Q: The target is the transcriptional regulator BetI from Sporosarcina: MTNRAIQKSRMWKYFIEATKEIIEQEGIHHVTIRKVADRAGYNSATIYNYFKELSHLVFFASLKMLKSYVDDVTTYMARGQNSYEKYMLAWECMCKHSFEKPELFHAVFIQDLGNQPHKLIEEYYSIYPAELINVPTELKSILFERNITKRGLSLLDNAAEEGHIKREDVEEINEMTILIWQGMLSNMLNNRTEYDSQVAASRTMHYIEKTVHSALKNKLPS

The starting design is a 66-residue minibinder: MKKYTRDDVMMMISALLKAAVENGGNAELAQEAKDVLHDLSESEGTEEEIRRFADRLMAIAAKYLN

Folding the sequences together gives this model.
């Protein structure tokens, strides 16, 4: 590894940690380049040598703060006996965590990150390679898929191949379930609902279950 | 000739990092896997580049895991 690469990784860690602290203390909307630079002990121009824009830095800090979700989804999906059950458990885990921290999940899964988003994920894990070991294979395809309308397709494709859901419904179910989740997340972000995170998760899972029910070949449990 | 994707290369890197941690740790293996991950993040990901990463990772595995 070159001295430039070692310095780059070290600097990224300083800025990511500073950003994480600001998010924890003040909230994600209070992150600015100046605050990150001041917290890390550098000037603002130095940050732009390492991060193209603030949204990329917020993405890295947010992804690091979602480690509990990443670890928990492994446990959730391990309870599934087939790809359909794993799909539903993945949604359950997503709803549990995302409605508790809606701003972080928006920053990681929804925010427009430009034209090479796969490179941001690879850059993150080049900084924190030990974290890559524990990411389940199924989650890797979700994290690496930057087109939101394509996320979840691999699990649903597997469920269809295993004979649990109708193949012709896969794309519609995927789109509808993502829209349901995004709608509730938007309501949480904008204070457009009286639901706390637990109620939002329960109701969203109910809607997702109703959506998928019409596509089941064997109607529970597989 | 086998075709590899960026995801395939990430999976191979993950497997080597896991192997490096298991069996009492192997800092050299871990560092070589991290070096490929860094180079991947800097790459445009042409089919040829991805194939070379996969070949490099297979050579690393042969060096440390035989």
């Amino acid at each position: 590894m070159t001295n430039r690469a070692i310095q780059k990784s070290r600097m990224w860690k300083y800025f990511i940690e500073a950003t994480k602290e600001i998010i924890e203390q003040e909230g994600i909307h209070h992150v600015t380049i100046r605050k990150v630079a001041d917290r890390a002990g550098y000037n603002s121009a130095t940050i732009y040598n390492y991060f193209k824009e603030l949204s990329h830095l917020v993405f890295f800090a947010s992804l690091k703060m979602l480690k509990s979700y990443v670890d928990d989804v492994t446990t959730y999906m391990a309870r599934g006996q087939n790809s359909y059950e794993k799909y539903m458990l993945a949604w359950e885990c997503m709803c549990k965590h995302s409605f508790e921290k809606p701003e972080l999940f928006h920053a990681v899964f929804i925010q427009d990150l430009g034209n090479q988003p796969h490179k941001l994920i690879e850059e993150y894990y080049s900084i924190y390679p030990a974290e890559l070991i524990n990411v389940p294979t199924e989650l890797k395809s979700i994290l690496f898929e930057r087109n939101i309308t394509k996320r979840g397709l691999s699990l649903l494709d597997n469920a269809a191949e295993e004979g649990h859901i109708k193949r012709e419904d896969v794309e519609e179910i995927n789109e509808m379930t993502i829209l349901i989740w995004q709608g509730m997340l938007s309501n949480m972000l904008n204070n457009r609902t009286e639901y706390d995170s637990q109620v939002a998760a329960s109701r969203t899972m109910h809607y997702i279950e109703k959506t998928v029910h019409s596509a089941l070949k064997n109607k529970l449990p597989s | 000739m086998k075709k590899y994707t960026r995801d395939d290369v990430m999976m191979m890197i993950s497997a080597l990092l896991k192997a490096a941690v298991e069996n009492g740790g192997n800092a050299e293996l871990a560092q070589e896997a991290k070096d490929v991950l860094h180079d991947l993040s800097e790459s445009e990901g042409t089919e040829e580049e991805i194939r070379r990463f996969a070949d490099r990772l297979m050579a690393i595995a042969a060096k440390y895991l035989n």

Where do they meet?

A: Two binder helices and a loop lie against a mostly helical patch of BetI. One part is charged, with target Lys8, Lys119, Glu122 and Glu123. The other is greasier, with target Tyr125, Pro129, Leu132, Ile133 and Phe144. All structures and binding changes here are computed predictions, not measurements.

Q: Taking that design as the baseline, what do R6V and E42G do together?

A: Arg6, in the binder's first helix, touches target His118 and forms a salt bridge with Glu122. Glu42, in its second helix, pairs with target Lys8 but sits near the like-charged Glu123. The mutant comes out far behind in the prediction, with no reliable placement. Lost charge pairs or a helix loosened by glycine could contribute.

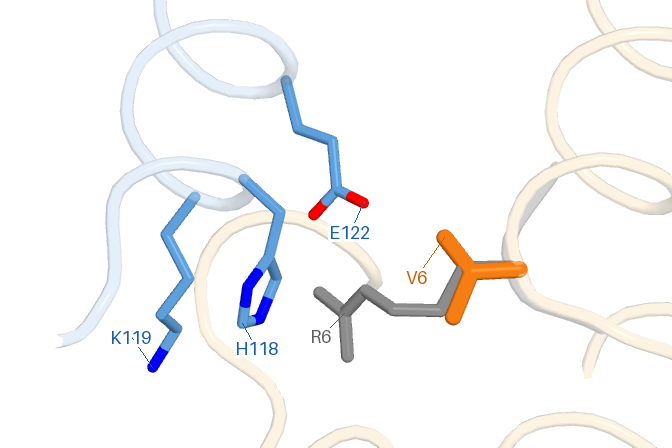
R6V laid onto the baseline pose, with the old side chain gray, the new one orange, and target His118, Lys119 and Glu122 blue. In every panel, a dashed line is a polar contact in that particular model; only those that persist from model to model count as bonds in the text.

Q: What about E44I alone?

A: Glu44, in the binder's loop, hydrogen-bonds to target Gln116 and pairs with Lys119. The modelled interface deteriorates, and the binder's position becomes uncertain. Isoleucine's side chain can make neither polar contact, which probably explains the loss.

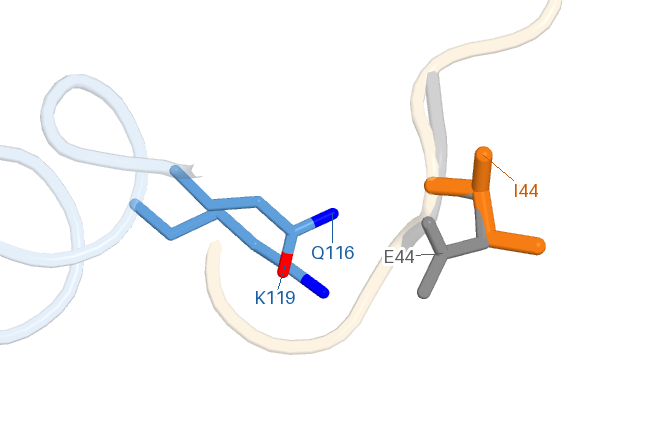
E44I overlaid on the baseline pose, beside target Gln116 and Lys119.

Q: And R6K with E44S?

A: Binder Arg6 and Glu44 form salt bridges to target Glu122 and Lys119, respectively. This is a much poorer predicted binder, without a dependable pose. Lysine keeps the charge but changes its geometry, while serine loses both charge and reach. Either might matter.

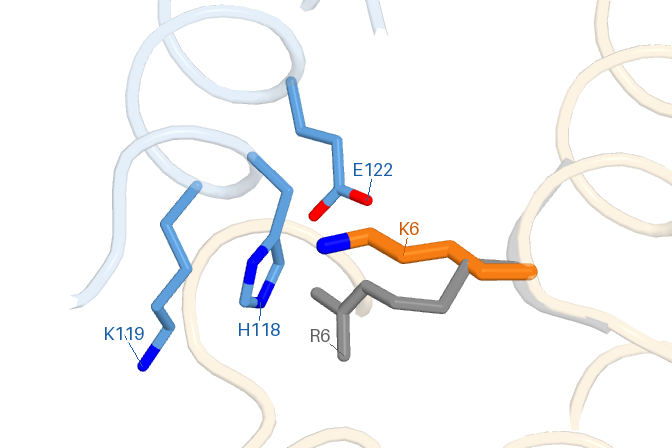
R6K superimposed on the baseline pose, near target His118, Lys119 and Glu122.

Q: How does M10F fare?

A: Met10, in the binder's first helix, nestles among target Glu122, Tyr125, Leu132 and Phe144. The modelled interface improves, making this the baseline. Phe10 keeps those neighbours, while binder Arg6 and Leu37 gain packing against target Glu122. A rigid ring probably fills this partly aromatic hollow better than flexible methionine.

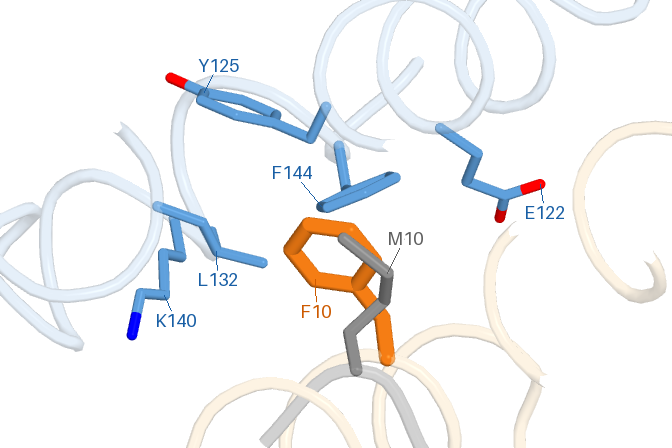
M10F among target Glu122, Tyr125, Leu132, Lys140 and Phe144.

Q: What happens on adding R6H and L40F?

A: Binder Arg6 touches target His118 and Glu122, and Leu40, in the binder's second helix, also rests against Glu122. The mutant falls far behind in the prediction and cannot be placed reliably. Phenylalanine may crowd position 40, but the two swaps' effects cannot be separated.

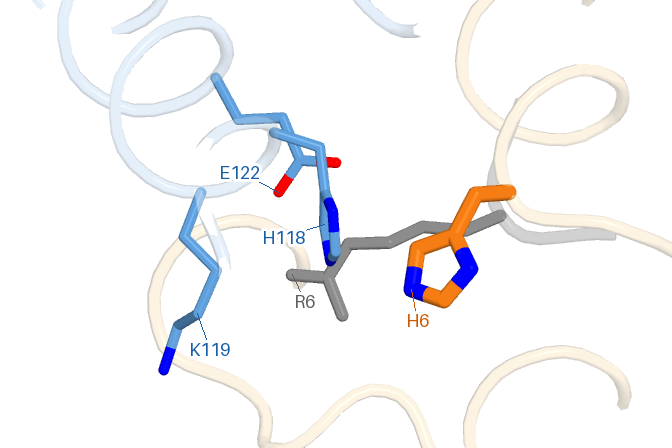
R6H laid onto the baseline pose, with target His118, Lys119 and Glu122.

Q: How about S14Y with L40K?

A: Ser14, in the binder's first helix, touches target Leu132 and hydrogen-bonds to Lys140, while binder Leu40 meets target Glu122. The modelled interface deteriorates sharply, leaving no trustworthy pose. Tyrosine may be too large for serine's space, and lysine may pack less well than leucine despite the nearby negative charge.

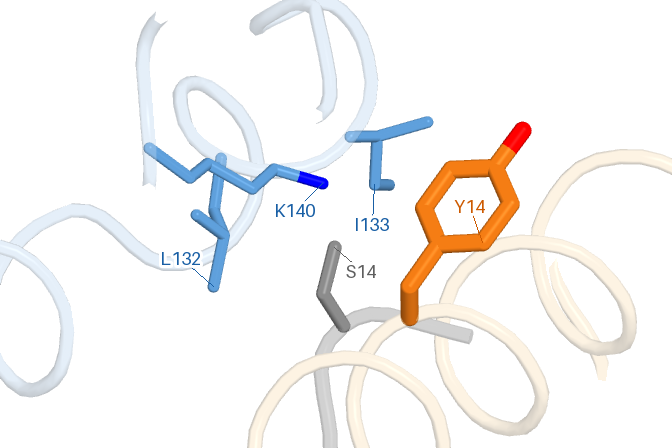
S14Y overlaid on the baseline pose, by target Leu132, Ile133 and Lys140.

Q: What do R6Q, L17M and S41F give?

A: Binder Arg6 pairs with target Glu122. Leu17, in the binder's first helix, grazes target Pro129, Leu132 and Ile133, and Ser41, in its second, lies against target Glu122 and Glu123. The result is a far poorer predicted binder whose placement is unresolved. A ring replacing the small serine could clash, though no swap is isolated.

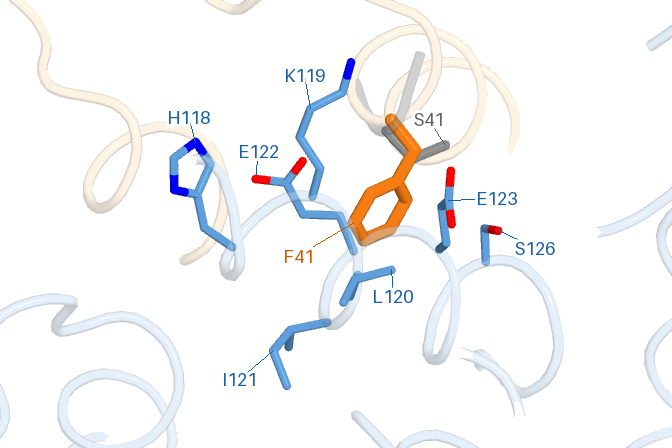
S41F superimposed on the baseline pose, facing target residues including Lys119, Glu122, Glu123 and Ser126.

Q: And R6H and L40F together with S41A?

A: All three original binder residues touch target Glu122, with Arg6 also reaching target His118 and Ser41 target Glu123. This mutant comes out far behind in the prediction, with no settled pose. Alanine fails to rescue the earlier pair, and crowding at position 40 remains plausible.

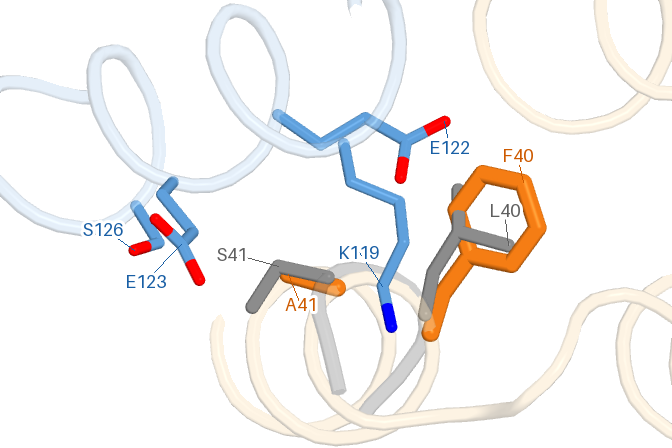
S41A and L40F laid onto the baseline pose, near target Lys119, Glu122, Glu123 and Ser126.

Q: What does L17F do by itself?

A: Binder Leu17 only brushes target Pro129, Leu132 and Ile133. The modelled interface deteriorates greatly, and new contacts cannot be assigned with confidence. Light contact need not mean spare room: the ring may obstruct the target or disturb the binder's own packing.

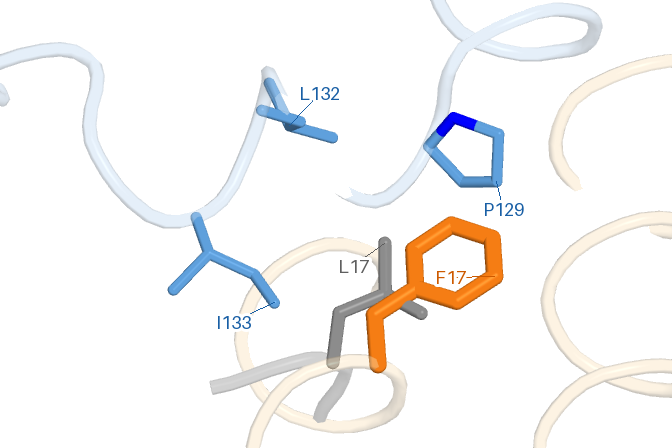
L17F beside target Pro129, Leu132 and Ile133.

Q: What about D7L, V21H and S41A?

A: In the binder's first helix, Asp7 just reaches target Phe144, and Val21 skims target Ile133. Binder Ser41 meets target Glu122 and Glu123. The mutant comes out far ahead in the prediction and becomes the baseline.

Leu7 lies against target Ser141 and Phe144, His21 rests on target Ile133, and Ala41 keeps serine's neighbours. Binder Phe10 gains contact with target Ile121, as does binder Leu17 with target Pro129. Leucine probably suits an aromatic neighbour better than aspartate, histidine reaches farther than valine, and alanine favors a helix, but no single swap can take the credit.

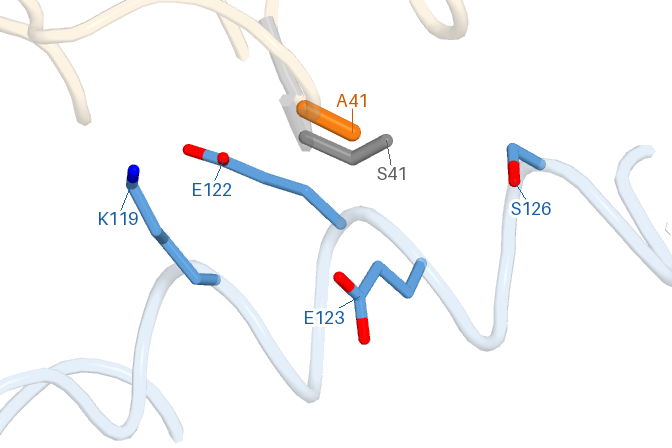
S41A with target Lys119, Glu122, Glu123 and Ser126.

Q: From there, how do F10N, L37F and L40Y fare?

A: Binder Phe10 sits among target Ile121, Glu122, Tyr125, Leu132, Lys140 and Phe144. In the binder's second helix, Leu37 touches target Glu122, Tyr125 and Ser126, and Leu40 touches Glu122. This is a much poorer predicted binder, lacking a credible pose. Small, polar asparagine probably underfills the hollow, while the new rings may crowd its edge.

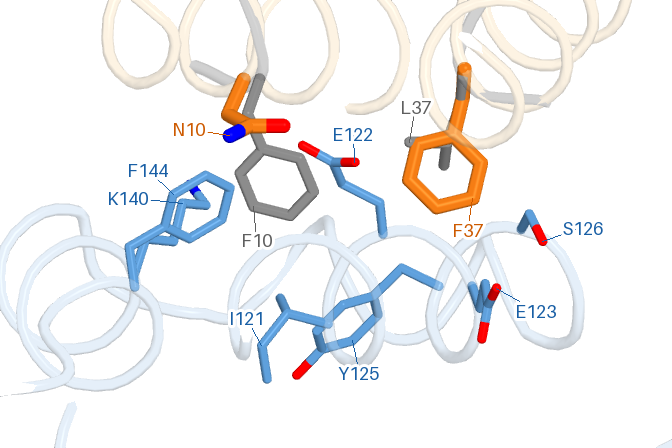
F10N and L37F overlaid on the baseline pose, among target residues including Ile121, Glu122, Tyr125 and Phe144.

Q: What about R6H with K18Q?

A: Binder Arg6 touches target His118, Lys119 and Glu122, pairing with the glutamate but lying close to the lysine's like charge. Lys18, in the binder's first helix, leans on target Ile133. The modelled interface improves, and both swaps join the baseline.

His6 contacts only target His118, while Gln18 hydrogen-bonds to the backbone and side chain of target Asn134. Binder Leu40 and Ala41 gain backbone hydrogen bonds with target Lys119. Binder Phe10, Ser14 and Leu17 lose packing against target Glu122, Leu132 and Pro129, respectively. New hydrogen bonds and reduced repulsion may outweigh those losses. Arginine's salt bridge is dispensable here, which casts more suspicion on L40F in the earlier R6H mutants.

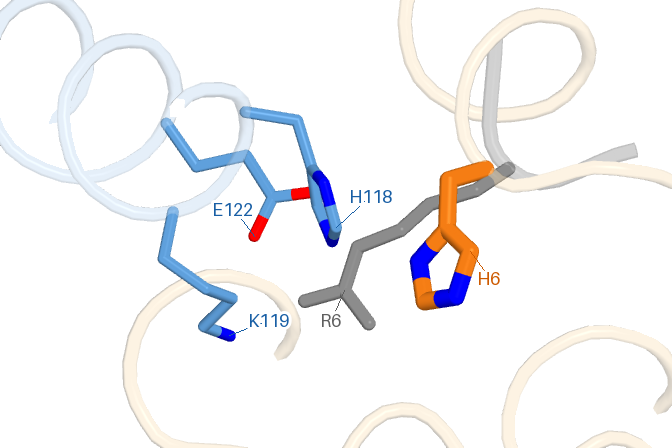
R6H beside target His118, Lys119 and Glu122.

Q: What does E42W do?

A: Binder Glu42 forms a salt bridge with target Lys8. The prediction is about level, so the baseline stays. Trp42 lies against that lysine, and binder His6 gains a hydrogen bond to target Glu122. These contacts may offset the lost charge pair.

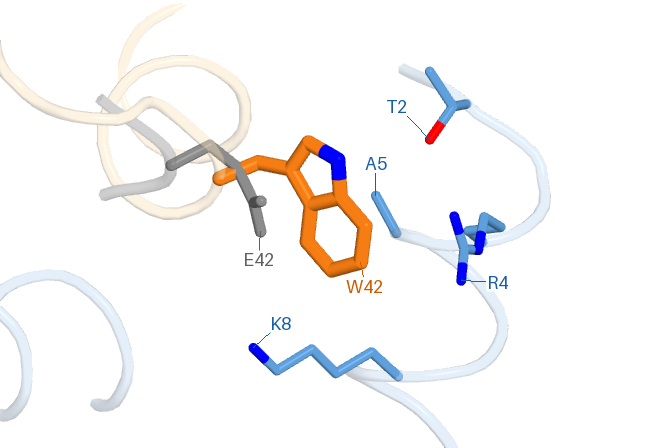
E42W near target Thr2, Arg4, Ala5 and Lys8.

Q: And F10Y with L40E?

A: Binder Phe10 contacts target Ile121, Tyr125, Leu132, Lys140 and Phe144. Binder Leu40 touches target Glu122 and has a backbone hydrogen bond with Lys119. The modelled interface deteriorates severely, with no reliable arrangement. Burying a hydroxyl could be costly, as could placing a negative charge beside target Glu122.

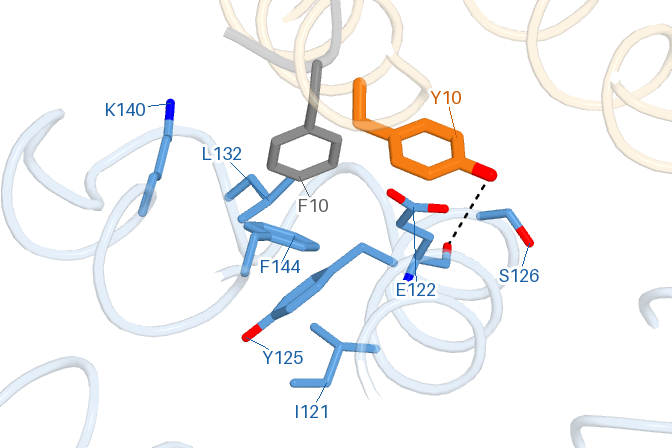
F10Y among target residues including Ile121, Tyr125, Leu132 and Phe144.

Q: How does E42Y compare with the baseline?

A: This swap also replaces the glutamate paired with target Lys8. Predicted binding is essentially unchanged, and Glu42 stays. Tyr42 touches target Lys8 and Glu123, hydrogen-bonding to the latter, and binder His6 bonds to target Glu122. It looks like another even trade.

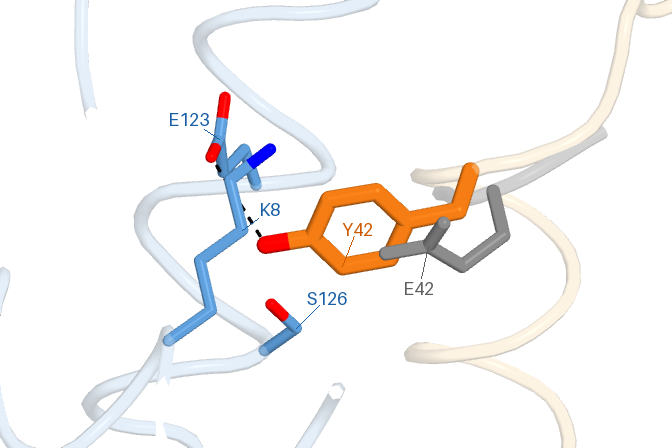
E42Y with target Lys8, Glu123 and Ser126.

Q: What about Q18F, L40Y and S43I?

A: Binder Gln18 hydrogen-bonds to target Asn134. Binder Leu40 touches target Glu122, and both it and Ser43, in the binder's loop, have backbone hydrogen bonds with target Lys119. The mutant lands far behind in the prediction, its pose uncertain. Phenylalanine cannot make glutamine's side-chain bonds, and the other two swaps may distort the fit around that lysine.

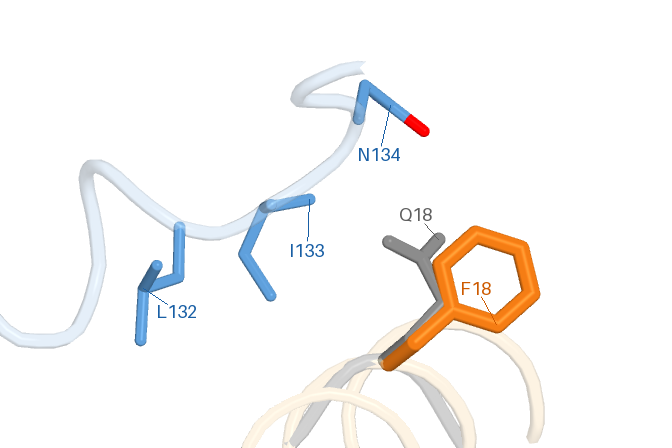
Q18F laid onto the baseline pose, by target Leu132, Ile133 and Asn134.

Q: Which design is best overall?

A: The one carrying R6H, D7L, M10F, K18Q, V21H and S41A is a far better predicted binder than the start, with a confidently modelled interface. Its sequence is: MKKYTHLDVFMMISALLQAAHENGGNAELAQEAKDVLHDLAESEGTEEEIRRFADRLMAIAAKYLN

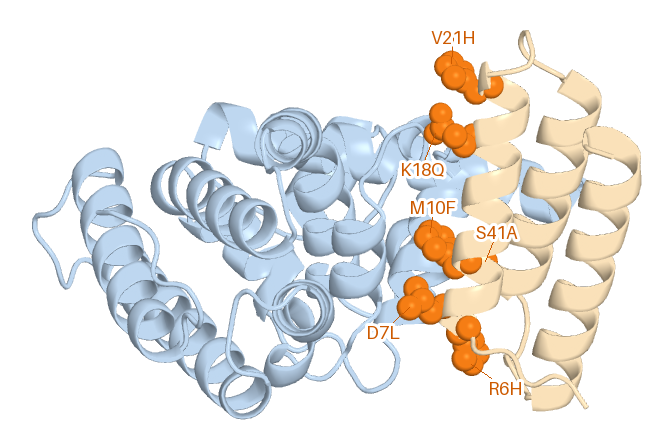
The whole final complex, with the target pale blue, the binder pale orange and side chains differing from the start as orange spheres.

Q: So what does this target want from a binder?

A: The predictions favor a hydrophobic core on the binder's first helix: Phe10 in the hollow around target Tyr125, Leu132 and Phe144, flanked by Leu7 and Met11. Polar binder residues surround it, with His6 at target His118, small Ser14 bonding to target Lys140, Gln18 bonding to target Asn134, and His21 at target Ile133. Of the retained swaps, only M10F shows its benefit alone.

On the second helix and loop, they favor leucines at 37 and 40, a small residue at 41, and backbone hydrogen bonds with target Lys119. Binder Lys34 rests on target Pro129. Position 42 accepts glutamate, tryptophan or tyrosine about equally.

They disfavor phenylalanine at binder position 17 and isoleucine in place of Glu44. Replacing Leu40, making position 10 more polar, or putting large rings at 14, 18, 37 or 41 also looks risky, though that evidence comes entirely from combined swaps.